The target is the small GTPase Rab11B from Mycena indigotica.

Target sequence: MSSQEQETRNIKICLVGDLDVGKASLMRRFIDNVFDPTQRPTIGVGFAVRPLDIEGERIAAQIFTRPSSGRFLLGSFYYNAWSICLVYDISKRRSFSSIESTWLREVAENMPGSDRESPIPVRLYLIGNKSDREAQREVSTEEGAELAARCNMIFTETSALDGSGVEDFFMTLFTQICRDASPESTS

Starting binder: SNKEEIEKEKEDSKEYLRNVMKHVPDDKMAELMLQDIEEYYEEVPEPYKDMAEELIELLKELIEKQKQ

Co-folded model of the target and the binder:
């Protein structure tokens, strides 16, 4: 390989939300969509890395999910995150209510401070996920979009069940981060 | 049972620490993890204190291994 191989940039994002809204399933769906056997993802409890090539830049896309129960590791969980994805289940109204009552508050309390190395603000995404084939929708698309607009979040809906929307969402997210991380080149 | 849930959470947390330290080593992240667990130890009920102690010891071992 070349002696001047392009350095891989580590880009971390975090997924938060109530237990059983499908955070791990979303992560799994994204990392299972790898076709290049030489760039296999790393998978662990609450953590995955998928190598990506985005607009000529090689990155290690790091996806962290909240462990199912503890509040420990909160400082380290949010450390150096470029984006935070707040996830609810469209069939579970309580998980949608928790976005404002719990998760946005936790993010505000633990968001990376002014001393982080990235010069850009952390972007927030709101994900309305479908995690149960048989469950009826309880939260309309319009309700999700309205919350996202009110709280300055970027809204999407996905299905961890069949994977629809998942690849496109994460690729769009990481592409935006790569563009933000190079502000001098995108003026 | 509650004991089984605590044991599973302990083992999941240990695996999480090992994976993070192995695949995304970062001295500042390691410092923050140790600080987080020490703060957790001071706040948790007794069934969770043993878990916090084990996580602290594991993390110190992983940090030391990174220096070698």
């Amino acid at each position: 390989m070349s002696s001047q191989e392009q350095e891989t940039r580590n880009i971390k994002i975090c997924l938060v939300g109530d237990l059983d809204v499908g955070k791990a399933s979303l992560m799994r769906r994204f990392i299972d969509n790898v076709f290049d056997p030489t760039q296999r993802p790393t998978i662990g409890v609450g953590f995955a890395v998928r190598p990506l090539d985005i607009e000529g830049e090689r990155i290690a896309a790091q996806i962290f999910t909240r462990p199912s129960s503890g509040r420990f590791l909160l400082g380290s969980f949010y450390y150096n995150a470029w984006s935070i994805c707040l996830v609810y289940d469209i069939s579970k109204r309580r998980s949608f209510s928790s976005i404002e009552s719990t998760w946005l508050r936790e993010v505000a309390e633990n968001m990376p401070g002014s001393d982080r190395e990235s010069p850009i603000p952390v972007r927030l995404y709101l994900i309305g996920n479908k995690s149960d084939r048989e469950a009826q929708r309880e939260v309309s698309t319009e309700e999700g979009a309205e919350l996202a607009a009110r709280c300055n979040m970027i809204f999407t809906e996905t299905s961890a069940l069949d994977g629809s929307g998942v690849e496109d969402f994460f690729m769009t997210l990481f592409t935006q981060i790569c563009r933000d991380a190079s502000p001098e080149s995108t003026s | 049972s509650n004991k089984e849930e605590i044991e599973k959470e302990k083992e999941d947390s240990k695996e999480y620490l090992r994976n993070v330290m192995k695949h995304v080593p970062d001295d500042k992240m390691a410092e923050l993890m140790l600080q987080d667990i020490e703060e957790y130890y001071e706040e948790v009920p007794e069934p969770y204190k043993d878990m916090a102690e084990e996580l602290i010891e594991l993390l110190k071992e992983l940090i030391e291994k990174q220096k070698q």

Every structure and binding effect described here is predicted by computation, not measured.

## Step 1: position 37

The first swap is I to L at position 37, in the binder's second helix, where isoleucine rests against target L73. Predicted binding is improved, and this design becomes the baseline. The leucine lies against target F72 instead, while binder M29 and M33 lose touch with target F64 and L73, respectively. The two side chains are alike in size and hydrophobicity, so the gain probably comes from shape, or from leucine's greater comfort in a helix.

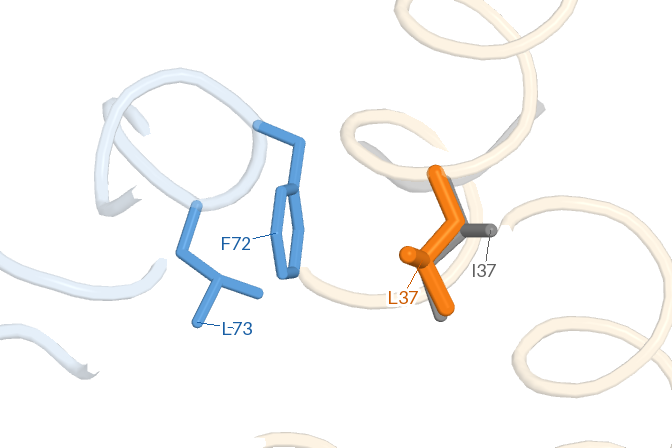
I to L at position 37, with the old side chain gray, the new one orange, and target F72 and L73 blue. Throughout, dashed lines are the polar contacts of just the one model drawn; only those that persist from model to model count as bonds in the text.

## Step 2: positions 9, 29 and 33

Three swaps come together: E to V at position 9, M to V at 29 and M to K at 33. E9, in the first helix, hydrogen-bonds to target S69. In the second helix, both methionines touch target S76, and M29 also meets target Y79.

Predicted affinity falls sharply, and the baseline stays. The variant cannot be placed reliably on the target. A lost hydrogen bond, a shorter side chain at 29 or a charge near hydrophobic surface could each be responsible.

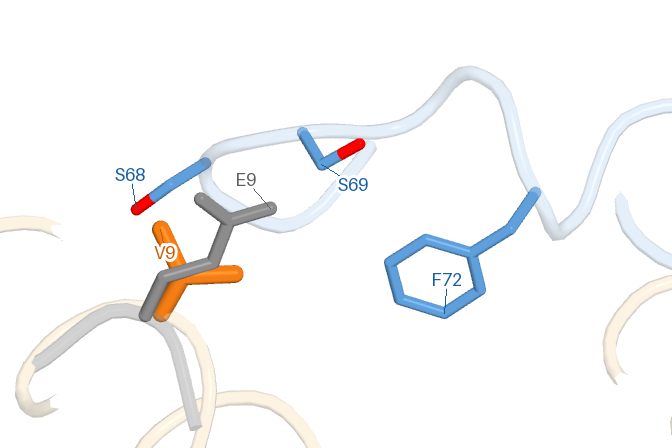
E to V at position 9, overlaid on the earlier pose, with target S68, S69 and F72.

## Step 3: position 36

Next is D to V at position 36. This second-helix aspartate sits against target F72, L73 and G75, and hydrogen-bonds to the backbone of G75 and S76 and to the S76 side chain. The variant scores far below the baseline and is dropped. No dependable binding arrangement emerges. Valine's side chain cannot accept hydrogen bonds, so the swap likely removes a polar anchor.

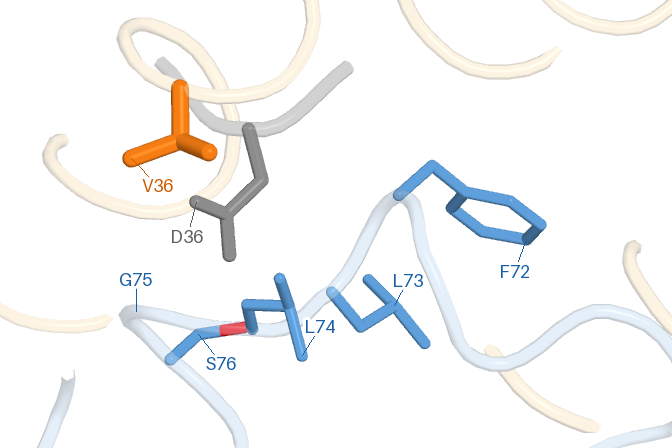
D to V at position 36, overlaid on the earlier pose, with target F72 through S76.

## Step 4: position 40

Here the swap is Y to H at position 40, a helical turn further on, where tyrosine leans on target F72. Computed binding goes down steeply, so tyrosine stays. The complex is too uncertain to read contacts from. One possibility is that the polar imidazole makes a poor neighbor for the phenyl ring.

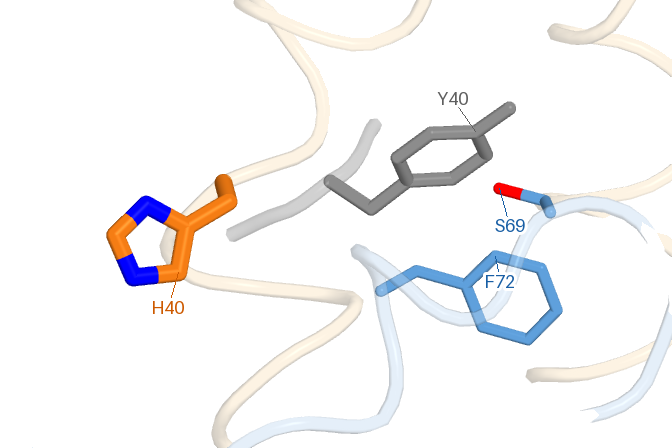
Y to H at position 40, superimposed on the earlier pose, with target S69 and F72.

## Step 5: position 36

This step tries D to F at position 36, replacing the aspartate that hydrogen-bonds to target G75 and S76. The modelled interface deteriorates badly, and the swap is discarded. Again the binder finds no convincing placement. With a small and a large hydrophobic residue both failing, the carboxylate's hydrogen bonds look like what matters here.

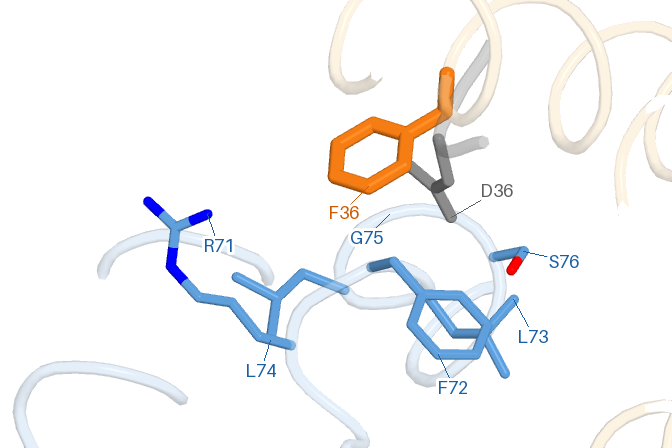
D to F at position 36, superimposed on the earlier pose, with target R71 through S76.

## Step 6: position 24

In the loop after the binder's first helix, V to N at position 24 replaces a valine that touches target F47. Predicted affinity rises, and N24 joins the baseline.

The asparagine hydrogen-bonds to target Q62. Binder Y16 and V20 now cover target F47, and binder H23 reaches target V49, although binder D12 loses its hydrogen bond to target S68. An amide seems to suit this spot because it can pair with the glutamine while other residues look after the ring.

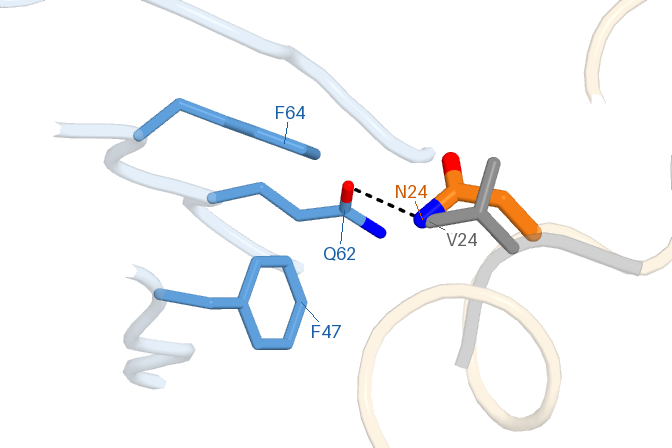
V to N at position 24, with target F47, Q62 and F64.

## Step 7: positions 15, 28 and 32

This step combines E to K at position 15, K to Y at 28 and L to I at 32. E15, in the first helix, grazes target I43, G44 and V45. In the second helix, K28 and L32 both lie against target Y79, and L32 also meets target S76.

Predicted binding is greatly reduced, and none of the swaps is kept. K15 has no stable partner, Y28 only brushes target Y79, and I32 touches target G75, S76 and Y79. Poorer packing around that tyrosine is plausible, but so is an effect of the charge reversal at 15.

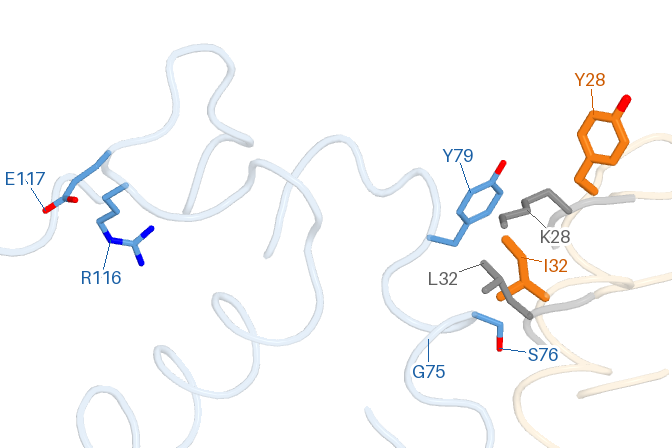
L to I at position 32 and K to Y at 28, with target G75, S76, Y79, R116 and E117.

## Step 8: positions 13, 28 and 37

The swaps are S to E at position 13, K to Q at 28 and L to I at 37. S13, in the first helix, skims target F72, K28 rests on target Y79, and L37 now contacts both target F72 and L73.

The combination scores well below the baseline and is set aside. E13 hydrogen-bonds to target S69, and Q28 and I37 keep their predecessors' partners, while binder L32 loses target S76. These contacts hardly explain so large a drop. Undoing step 1 and putting a charge near target F72 may both contribute.

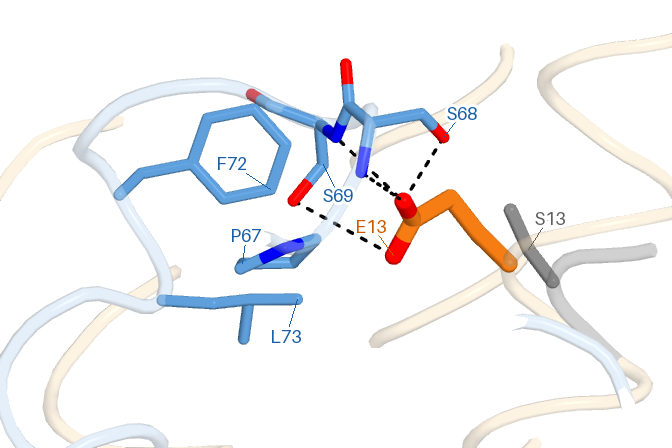
S to E at position 13, with target P67, S68, S69, F72 and L73.

## Step 9: position 23

At the end of the first helix, H to N at position 23 replaces a ring lying against target F47 and V49. Computed binding goes down, and histidine is retained. N23 keeps F47 and makes a backbone hydrogen bond with target Q62, but no longer reaches V49. Binder N24 loses its own bond to Q62, and binder N19 leaves F47. The new bond apparently does not repay those losses.

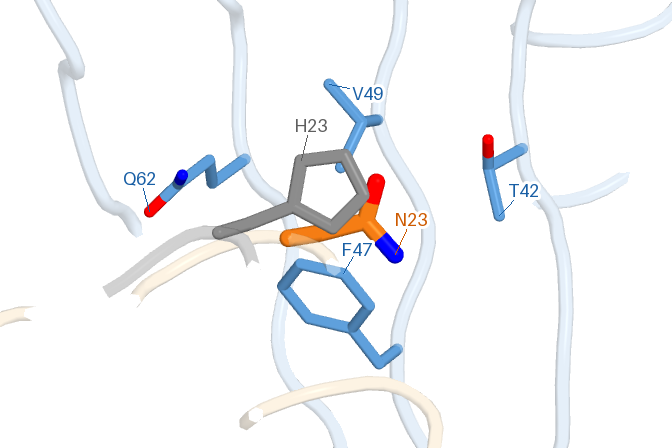
H to N at position 23, with target T42, F47, V49 and Q62.

## Step 10: position 20

The swap V to L at position 20 lengthens a first-helix side chain seated on target F47 and F64. Predicted affinity falls a long way, so valine stays. The leucine makes only glancing contact with target V45 and F47, and the whole binder shifts. Binder Y16 comes away from target G46 and F47, while new contacts form around target R71, F72 and G75. The site probably has no room for the extra carbon.

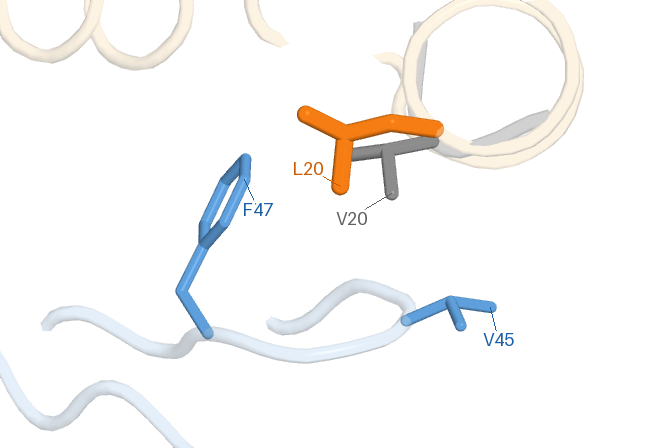
V to L at position 20, with the old binder overlaid on the new pose beside target V45 and F47.

## Step 11: position 32

Now comes L to T at position 32, where leucine contacts target S76 and Y79. The modelled interface deteriorates markedly, leaving the baseline as it is. Threonine keeps S76 but loses Y79, and the hydrogen bond from binder D26 to that tyrosine goes too. Leucine's reach and shape likely help hold the ring, and a β-branched residue may also sit less well in the helix.

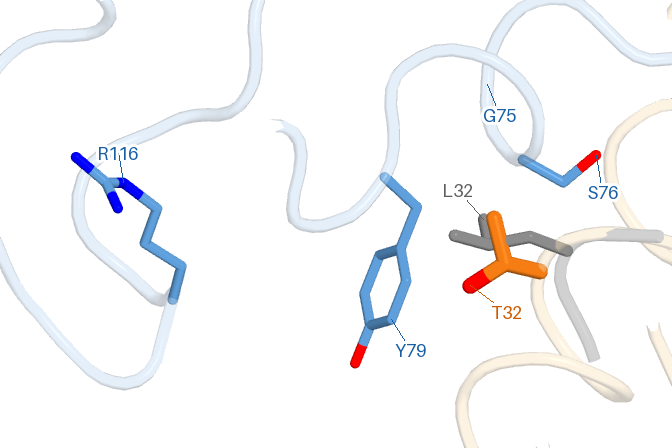
L to T at position 32, with target G75, S76, Y79 and R116.

## Step 12: position 13

With S to I at position 13, the residue replaced is the serine that just reaches target F72. The variant scores above the baseline and takes its place. Isoleucine nestles against target P67 and F72, presumably filling a nonpolar space that serine leaves open. That would fit the poor showing of glutamate here in step 8, although that swap is not isolated.

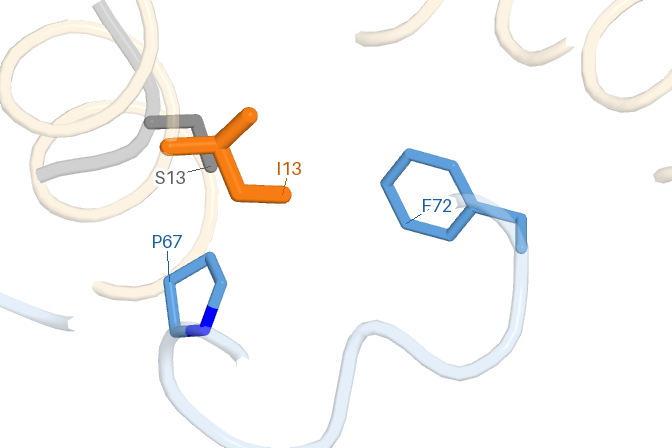
S to I at position 13, with target P67 and F72.

## Step 13: positions 29, 40 and 66

This step makes M to L at position 29, Y to A at 40 and Q to R at 66. M29 touches target S76 and Y79, Y40 touches target F72, and Q66, in the third helix, has no lasting contact with the target.

Computed binding goes up, and all three are carried forward. L29 keeps target Y79, A40 still meets target F72, and R66 stays free of the interface. Binder L17 and M33 gain target L73 and binder M51 gains F72, while binder Y16 loses target F47.

The smaller residue at 40 may let the helices settle around F72 and L73, but no single swap can be credited. Since alanine is tolerated here, histidine's failure in step 4 is unlikely to be about lost bulk alone.

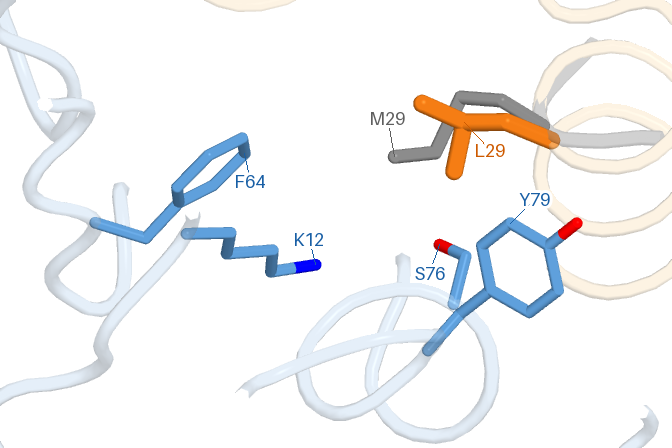
M to L at position 29, with target K12, F64, S76 and Y79.

## Step 14: position 58

In the third helix, L to F at position 58 changes a residue with no consistent target partner. Predicted binding is essentially unchanged, and the baseline keeps leucine. Phenylalanine does not engage the target either, which is probably why it makes so little difference.

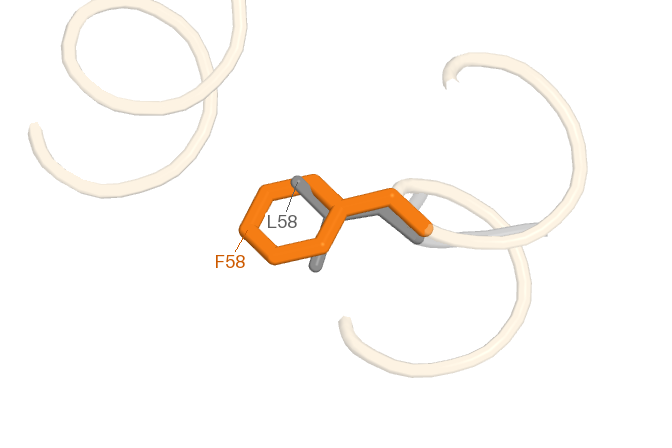
L to F at position 58, with no target residue near enough to draw.

## Step 15: positions 29, 32 and 52

Here the swaps are L to M at position 29, L to F at 32 and A to P at 52. Both leucines contact target Y79, L32 also meets target S76, and A52, in the third helix, lightly brushes target F72.

Predicted binding is much reduced, and the baseline stands. M29 and F32 keep the same partners and P52 has no steady one, so the contacts say little about why. Proline may disrupt the third helix, or phenylalanine may crowd its site.

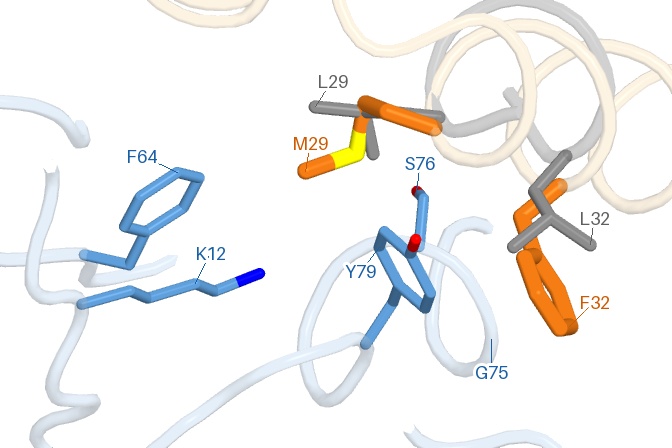
L to F at position 32 and L to M at 29, with target K12, F64, G75, S76 and Y79.

## What the target wants

The best design comes from step 13 and scores far above the start. It carries I13, N24, L29, L37, A40 and R66, and its interface is predicted with confidence.

Final binder: SNKEEIEKEKEDIKEYLRNVMKHNPDDKLAELMLQDLEEAYEEVPEPYKDMAEELIELLKELIEKRKQ

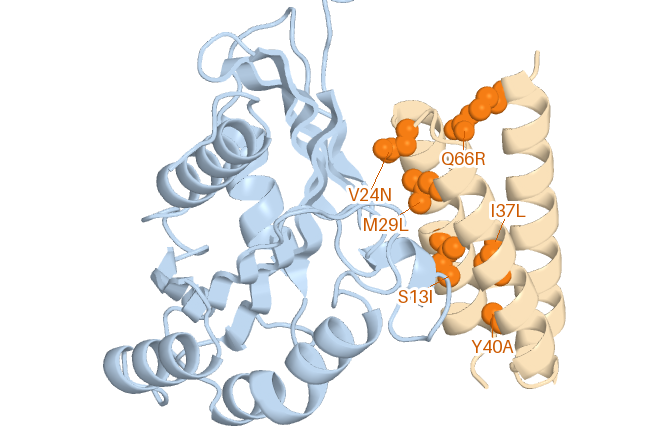
The final complex, with the target pale blue, the binder pale orange and side chains that differ from the start as orange spheres.

The predictions favor a polar anchor set in closely fitted hydrophobic packing. The anchor is binder D36, hydrogen-bonded to target G75 and S76. Beside it, target F72 and L73 are best served by nonpolar side chains: isoleucine at 13 and leucine at 37, supported by binder L17, M33, A40, M51 and L55.

On the target's strands, the favored arrangement is a compact valine at 20 against target F47 and F64, histidine at 23 across F47 and V49, and asparagine at 24 bonded to Q62. Binder Y16, never varied, bridges target F64 and L73. Target Y79 is best matched by leucine at 32, alongside binder D26, K28 and L29.

The predictions argue against hydrophobic replacements at 36, extra length at 20, asparagine at 23, threonine at 32 and histidine at 40. Charges at 13 or 33 and proline at 52 are also suspect, though they appear only in combination with other swaps.